# Study questions: mutations in a minibinder for a DUF7736 domain

The target is a DUF7736 domain-containing protein from Kitasatospora.

Target sequence: MTTRVFPLADILSVTTEKLLSRRRMDGVADLLNWMTGDRLEIWQMLRASDECEAALVQQHPFLAGLKPPQAPDRAELYAWLVEAERVHGEQLEVAALTNWVSQDPAVELLDRIHLAKLAVQECP
Starting binder sequence: MSKKKKKLKKKKEEDSFLLEVIREAVREFSKSNGGMVDLRAQLIKAAQIAEEAFEEILEEELNQ

The structures and the outcomes below are all computed: a prediction model's view of the interface, not a laboratory assay, settles each answer.

1. Q: The parent, meaning the best design so far, is the starting binder. The mutant is D15->I + L19->N, both in helix 1. In the parent, D15 sits near target D104, a like charge, and L19 lies against target W43. Say whether D15->I + L19->N hurts or helps the binder's predicted binding to the target.

A: Hurts, by prediction, so the parent stays. I15 now rests on target W43 and A106, while the N19 side chain hydrogen-bonds to E41 and to the backbone of I42. The pose shifts, however, and binder R23 loses its salt bridge with E41. That lost charge pairing may be part of the cost, but the two mutations are not separated.

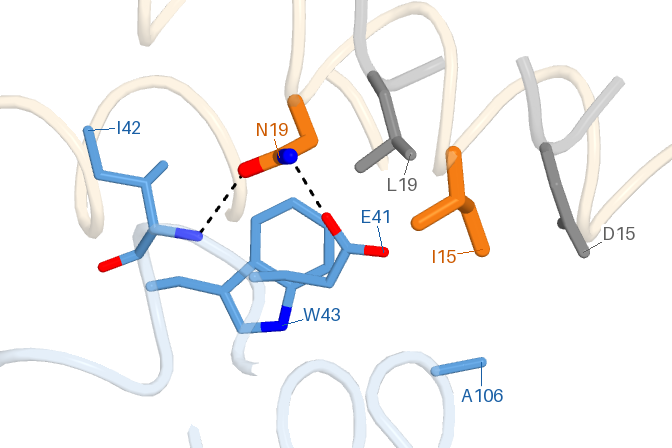
Close-up of D15->I + L19->N, with the old side chains gray, the new ones orange and target residues E41, I42, W43 and A106 blue; the old binder is laid onto the new pose. Throughout, dashed lines are the polar contacts of just the one model drawn; the text counts only contacts that most of the models share.

2. Q: The mutant is L19->N + R23->W in helix 1, plus M36->Y in the loop between the helices. L19 touches target W43, R23 forms a salt bridge with target E41, and M36 has no lasting contact. Quick sanity check on L19->N + R23->W + M36->Y: predicted gain, loss, or wash?

A: Loss, as modelled, and the parent stays. The model does not settle on a placement for this mutant, so there are no new contacts to read. Giving up the R23 salt bridge could matter, but nothing here isolates it.

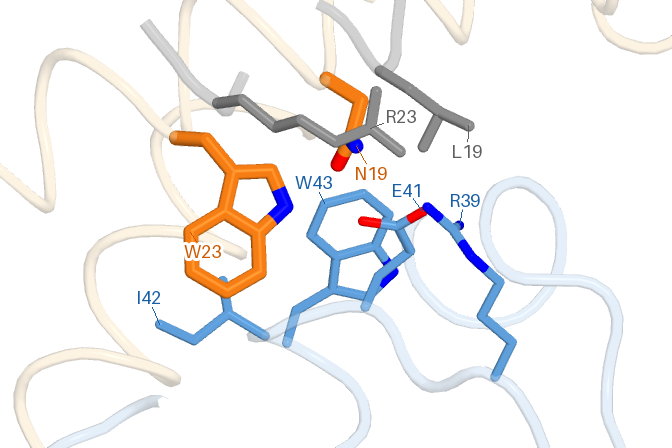
Close-up of L19->N + R23->W near target residues R39, E41, I42 and W43, with the mutant laid onto the parent's pose.

3. Q: The mutant is S30->I, late in helix 1, plus Q42->I, early in helix 2. S30 has no steady contact, and Q42 only grazes target L19 and M25. Assess whether S30->I + Q42->I damages predicted binding to the target.

A: It doesn't; predicted binding improves, and this mutant becomes the parent. Binder I30 now sits against target I42, and binder I42 against target L19. The likely reason is that nonpolar side chains suit these nonpolar neighbors better than polar ones do, though the two mutations arrive together.

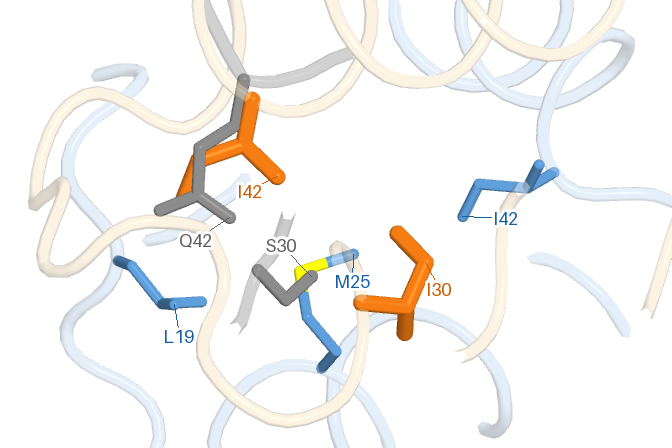
Close-up of S30->I + Q42->I with target residues L19, M25 and I42.

4. Q: The mutant is F54->L, in helix 2. F54 lies against target L109, L110 and I113. Describe the predicted binding consequence of the F54->L variant.

A: None. The parent stays. L54 touches the same three target residues, which suggests that this greasy patch accepts either a ring or a branched chain in this pose.

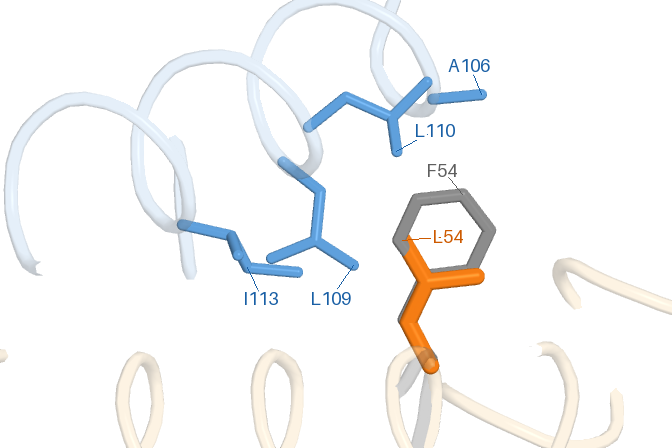
Close-up of F54->L with target residues A106, L109, L110 and I113.

5. Q: The mutant is A46->L + F54->L, both in helix 2. A46 touches target I42, and F54 touches target L109, L110 and I113. Is it true, as my colleague thinks, that this variant is predicted to bind the target more poorly than the parent? I would value your opinion.

A: Yes, your colleague is right, by prediction, and the parent stays. Both leucines keep the contacts of the residues they replace, but binder I30 loses its contact with target I42. Since F54->L alone is neutral in this same parent, suspicion falls on A46->L, whose extra bulk may crowd the helix.

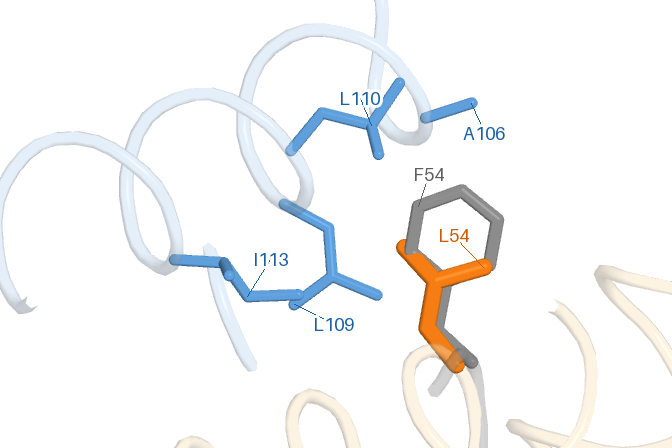
Close-up of F54->L, from the mutant that also carries A46->L, with target residues A106, L109, L110 and I113.

6. Q: The mutant is L19->N + R23->W in helix 1, plus I44->E in helix 2. L19 touches target W43, P105 and A106; R23 pairs with target E41; I44 touches target L46. Say whether L19->N + R23->W + I44->E hurts or helps the binder's predicted binding.

A: Helps, by prediction, and this mutant becomes the parent. The pose shifts. The N19 side chain hydrogen-bonds to E41 and to the backbone of I42, W23 covers target M25, A29, I42 and M45, and E44 still touches L46. Binder R27 also gains a salt bridge with D26. A large aromatic side chain plausibly suits the nonpolar patch under W23, but no single mutation earns the credit.

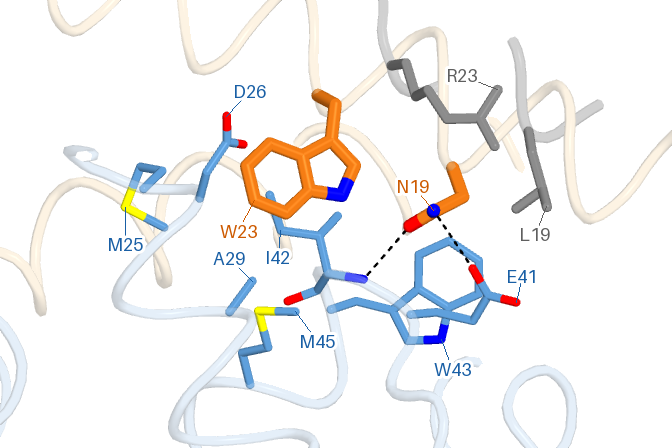
Close-up of L19->N + R23->W with target residues M25, D26, A29, E41, I42, W43 and M45, the old binder laid onto the new pose.

7. Q: The mutant is E44->D + A50->I + E51->K, all in helix 2. E44 touches target L46, A50 touches target W43 and L109, and E51 lies along R112 and I113 with a salt bridge to R112. Quick sanity check on E44->D + A50->I + E51->K: predicted gain, loss, or wash?

A: Loss, and a large one in the model. The parent stays. No reliable placement emerges, so the new contacts are unknown. E51->K would swap an attraction to R112 for a repulsion, a likely contributor among three untested suspects.

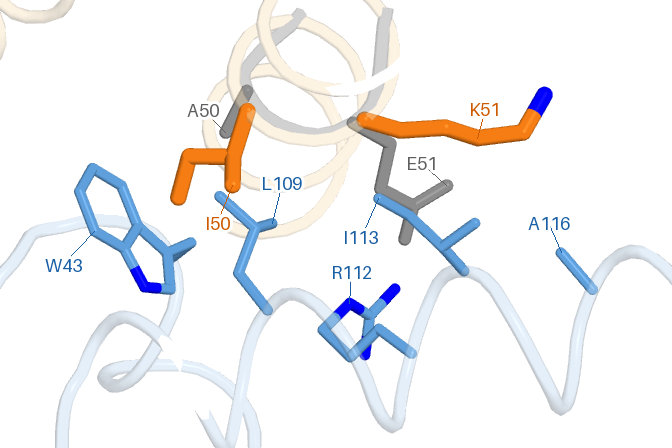
Close-up of A50->I + E51->K near target residues W43, L109, R112, I113 and A116, with the mutant laid onto the parent's pose.

8. Q: The mutant is R27->K in helix 1, G35->M + M36->Q in the loop, and F54->Y in helix 2. R27 pairs with target D26, the G35 backbone hydrogen-bonds to target R24, M36 touches target R74 and L77, and F54 touches target L109, L110 and I113. Assess whether R27->K + G35->M + M36->Q + F54->Y damages predicted binding.

A: It does; predicted binding suffers, and the parent stays. K27 keeps its salt bridge and Y54 its neighbors. M35 only grazes R74, and the backbone bond to R24 is gone. The Q36 side chain bonds to the backbone of P72 but leaves L77. The loop changes look like the likelier cost, though the four are not separated.

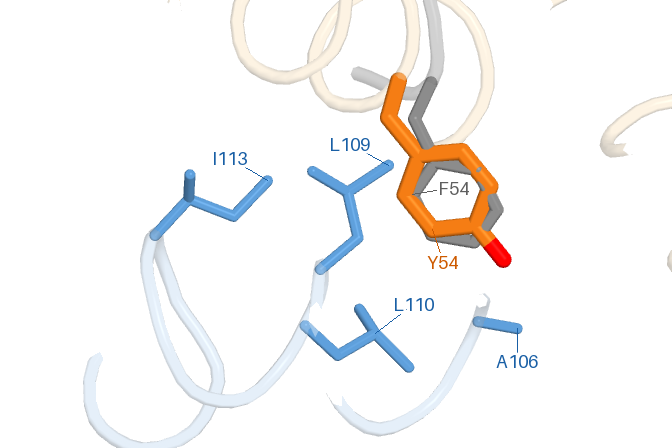
Close-up of F54->Y with target residues A106, L109, L110 and I113.

9. Q: The mutant is K4->R, near the start of helix 1, where K4 has no steady target contact. Describe the predicted binding consequence of the K4->R variant.

A: None. The parent stays. R4 makes no steady contact either, and the positive charge is kept, so little change is to be expected.

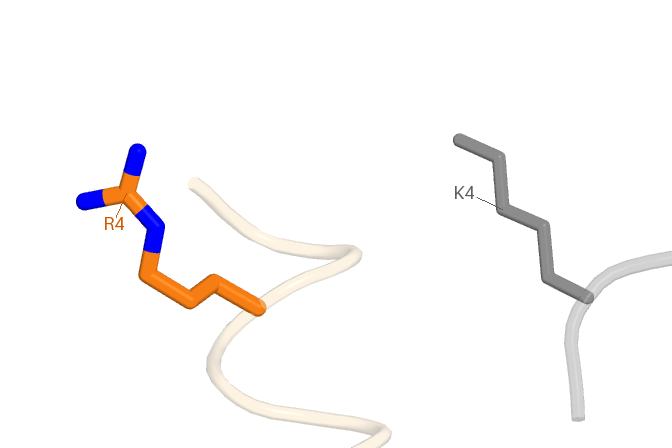
Close-up of K4->R, the old binder laid onto the new pose, with no target residue near enough to be drawn.

10. Q: The mutant is L18->V, in helix 1, where L18 lies against target W43. Is it true, as my colleague thinks, that the L18->V variant is predicted to bind the target more poorly than the parent? I would value your opinion.

A: Yes, your colleague is right, in the model's view, and the parent stays. V18 has no steady target contact, probably because its side chain is shorter. Nearby, N19 loses its bond to the backbone of I42, and W23 loses A29 and M45.

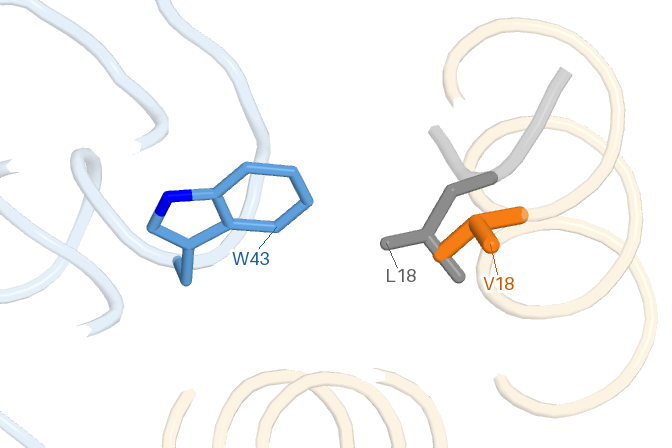
Close-up of L18->V with target residue W43.

11. Q: The mutant is K4->R + K11->A in helix 1, M36->Y in the loop, and R40->K in helix 2. K4 and K11 touch nothing steadily, M36 touches target R74 and L77, and R40 forms salt bridges with target E17 and D50 and rests on L46. Say whether K4->R + K11->A + M36->Y + R40->K hurts or helps predicted binding.

A: Helps, by prediction, and this mutant becomes the parent. R4 now pairs with D111 and touches L110, A11 meets A106, Y36 meets K18, and K40 keeps D50 but not the E17 salt bridge. Binder L8 also reaches A106 and V107. Replacing a charged lysine with small, nonpolar alanine may help helix 1 settle near A106, but the four mutations share the credit.

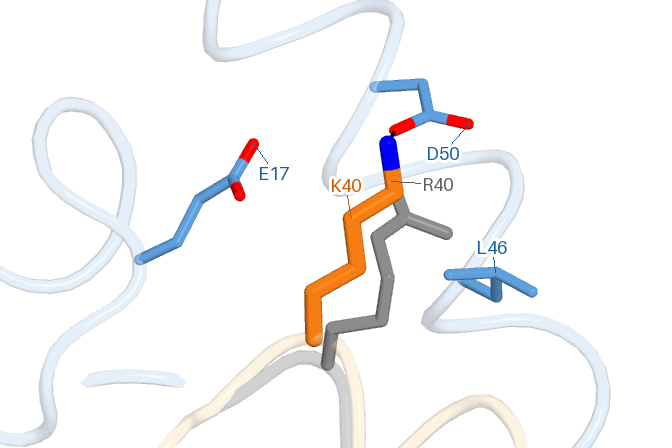
Close-up of R40->K with target residues E17, L46 and D50.

12. Q: The mutant is I30->L in helix 1 plus D38->T in the loop. I30 lies against target L19 and M25, and D38 only grazes target E17. Quick sanity check on I30->L + D38->T: predicted gain, loss, or wash?

A: Loss, and a large one by prediction. The parent stays. The model finds no dependable placement, so the contacts cannot explain the drop or say which mutation matters more.

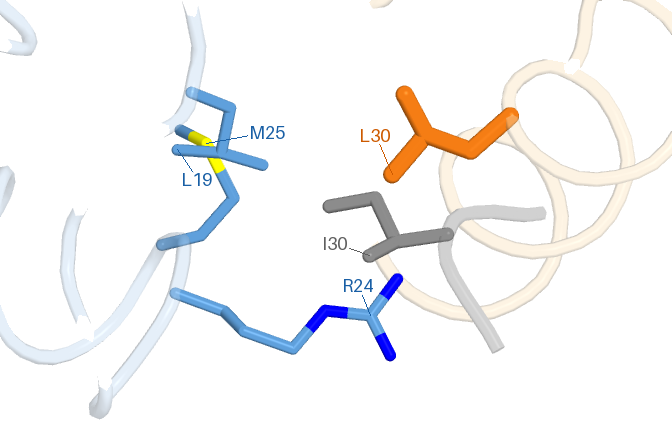
Close-up of I30->L with target residues L19, R24 and M25.

13. Q: The mutant is D38->S, in the loop, where D38 only grazes target E17. Assess whether D38->S damages predicted binding to the target.

A: It does; predicted binding suffers badly, and the parent stays. S38 grazes E17 just as before. Elsewhere, N19 loses its bond to the backbone of I42 and its contact with W43, while I22 gains W43. These mixed changes do not explain so large a drop, especially as removing a negative charge near E17 might be expected to help.

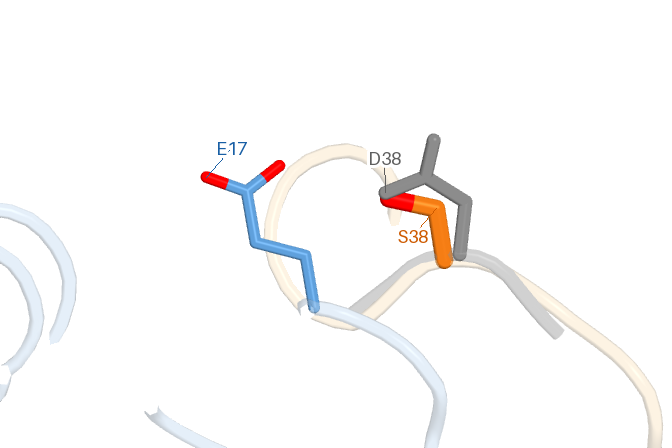
Close-up of D38->S with target residue E17.

14. Q: The mutant is F54->L, in helix 2, now tried in a newer parent, where F54 lies against target L109 and I113. Describe the predicted binding consequence of the F54->L variant.

A: Improvement. This mutant becomes the parent. L54 touches L109, L110 and I113, and binder A50 gains L109. The same mutation is neutral in the earlier parent, so its value seems to depend on the surrounding pose; here the smaller side chain may simply fit better.

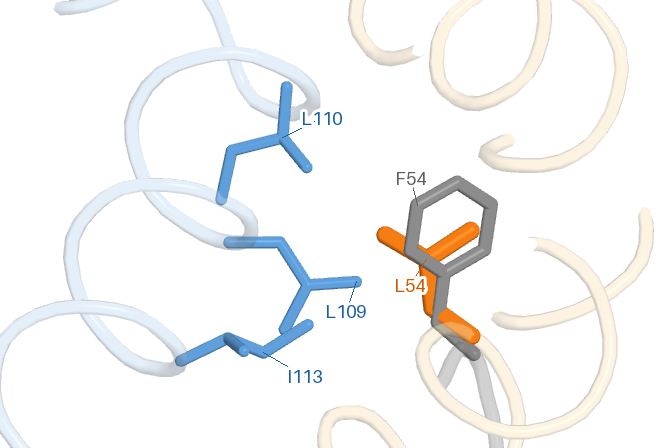
Close-up of F54->L with target residues L109, L110 and I113.

15. Q: The mutant is I22->G in helix 1 plus G35->D + D38->S in the loop. I22 lies against target I42, G35 has no steady contact, and D38 grazes target E17. Is it true, as my colleague thinks, that this variant is predicted to bind the target more poorly than the parent? I would value your opinion.

A: No, predicted binding is comparable, and the parent stays. G22 barely reaches target I42, D35 forms a salt bridge with R74, and S38 still grazes E17. The new charge pair might offset the lost I22 contact. D38->S costs far less in this company than it does alone, and the contacts do not say why.

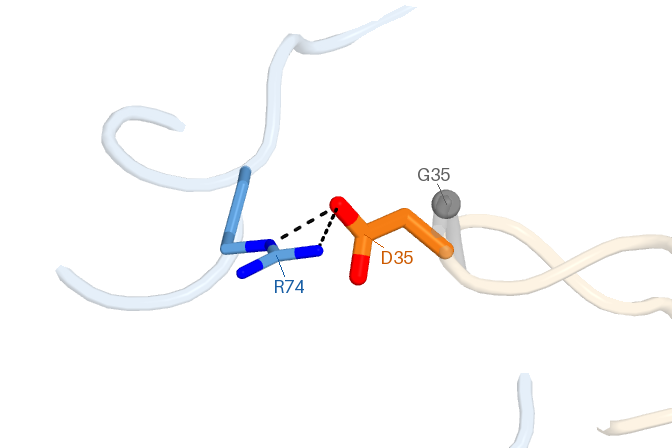
Close-up of G35->D, from the mutant that also carries I22->G and D38->S, with target residue R74.

16. Q: The mutant is G35->D alone, in the loop, where G35 has no steady target contact. Say whether G35->D hurts or helps the binder's predicted binding.

A: Neither, by prediction, and the parent stays. D35 does pair with R74, as opposite charges should, yet the model sees no net benefit. One extra salt bridge is not automatically a gain.

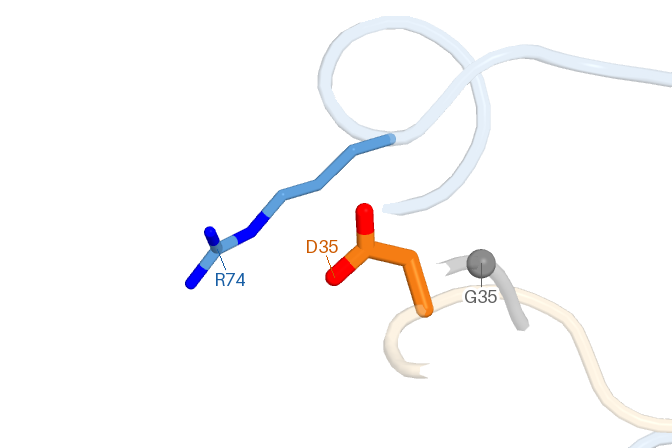
Close-up of G35->D with target residue R74.

17. Q: The mutant is A11->R in helix 1 plus L39->K + E51->F in helix 2. A11 touches target A106 and L110. L39 shares backbone hydrogen bonding with target E17 and covers E17, M25 and V28. E51 lies along R112 and I113 with a salt bridge to R112. Quick sanity check on A11->R + L39->K + E51->F: predicted gain, loss, or wash?

A: Loss, and a large one by prediction. The parent stays. R11 has no steady contact, and binder L8 loses A106, V107 and L110. K39 keeps its backbone bond and reaches S49 but leaves M25 and V28. F51 still touches R112 and I113 without the salt bridge. Charge replacing nonpolar contact is a plausible problem, but the three mutations are not separated.

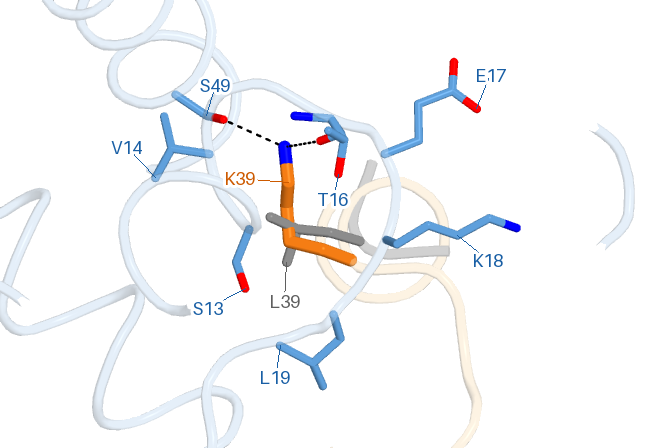
Close-up of L39->K with target residues S13, V14, T16, E17, K18, L19 and S49.

18. Q: The mutant is K3->L + L18->I, both in helix 1. K3 has no steady contact, and L18 lies against target W43. Assess whether K3->L + L18->I damages predicted binding to the target.

A: It doesn't; predicted binding is stable, and the parent stays. L3 still touches nothing steadily, and I18 keeps W43, unlike the valine tried earlier. Isoleucine's extra length over valine may be what preserves that contact.

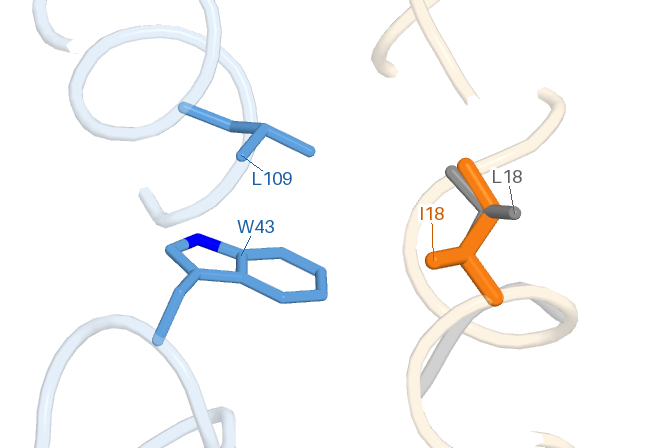
Close-up of L18->I with target residues W43 and L109.

19. Q: The mutant is Y36->M in the loop plus E51->W in helix 2. Y36 touches target R74 and L77, and E51 touches R112 and I113 with a salt bridge to R112. Describe the predicted binding consequence of the Y36->M + E51->W variant.

A: Decline, and a large one. The parent stays. M36 and W51 touch the same target residues as before, but the R112 salt bridge is gone, and N19 loses its bond to E41. The missing negative charge at 51 is a reasonable suspect, though Y36->M is not ruled out.

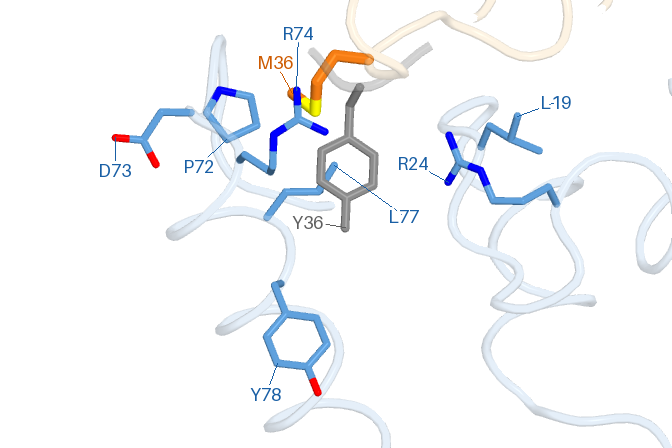
Close-up of Y36->M with target residues L19, R24, P72, D73, R74, L77 and Y78.

The overall best is the F54->L mutant from question 14, predicted to be far better than the starting binder. It carries K4->R + K11->A + L19->N + R23->W + S30->I + M36->Y + R40->K + Q42->I + I44->E + F54->L.

Final binder sequence: MSKRKKKLKKAKEEDSFLNEVIWEAVREFIKSNGGYVDLKAILEKAAQIAEEALEEILEEELNQ

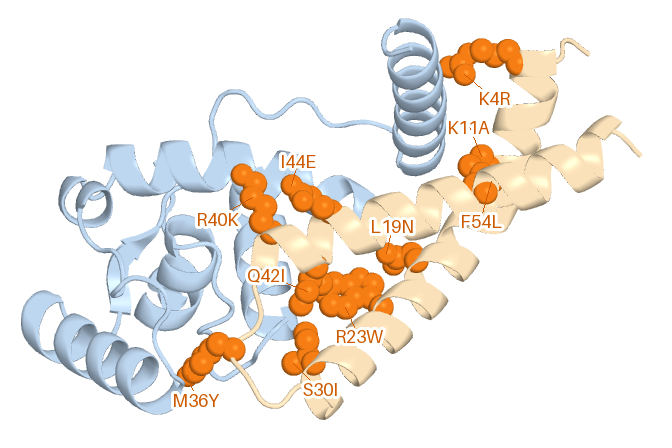
The whole final complex, target pale blue and binder pale orange, with the side chains that differ from the start shown as orange spheres.

What does this target want from a binder? The predictions favor a nonpolar core with charges placed around it. At target W43, binder position 18 does well with leucine or isoleucine, while valine loses the contact. At L109, L110 and I113, position 54 favors leucine, though its advantage over phenylalanine appears only in the later parent. Tryptophan at 23 covers M25, A29, I42 and M45, and asparagine at 19 bonds near E41; both are favored only as part of a successful group. Isoleucines at 30 and 42 and leucine at 39 serve the nonpolar surface around L19, M25 and V28.

Among the charges, E51 opposite R112 stands out: lysine, phenylalanine and tryptophan there all accompany large predicted losses, though always alongside other mutations. R27 opposite D26, K40 opposite E17 and D50, and E55 opposite K117 follow the same logic of opposite charges.

Small residues suit the tight places. Alanine at 11 lies against A106 and L110, and the predictions warn against leucine at 46. Avoid swapping nonpolar contacts for charge, and do not count on an added salt bridge, since D35 brings no predicted gain. Treat D38 with caution: serine there is costly alone but tolerated in one combination, for reasons the contacts leave open.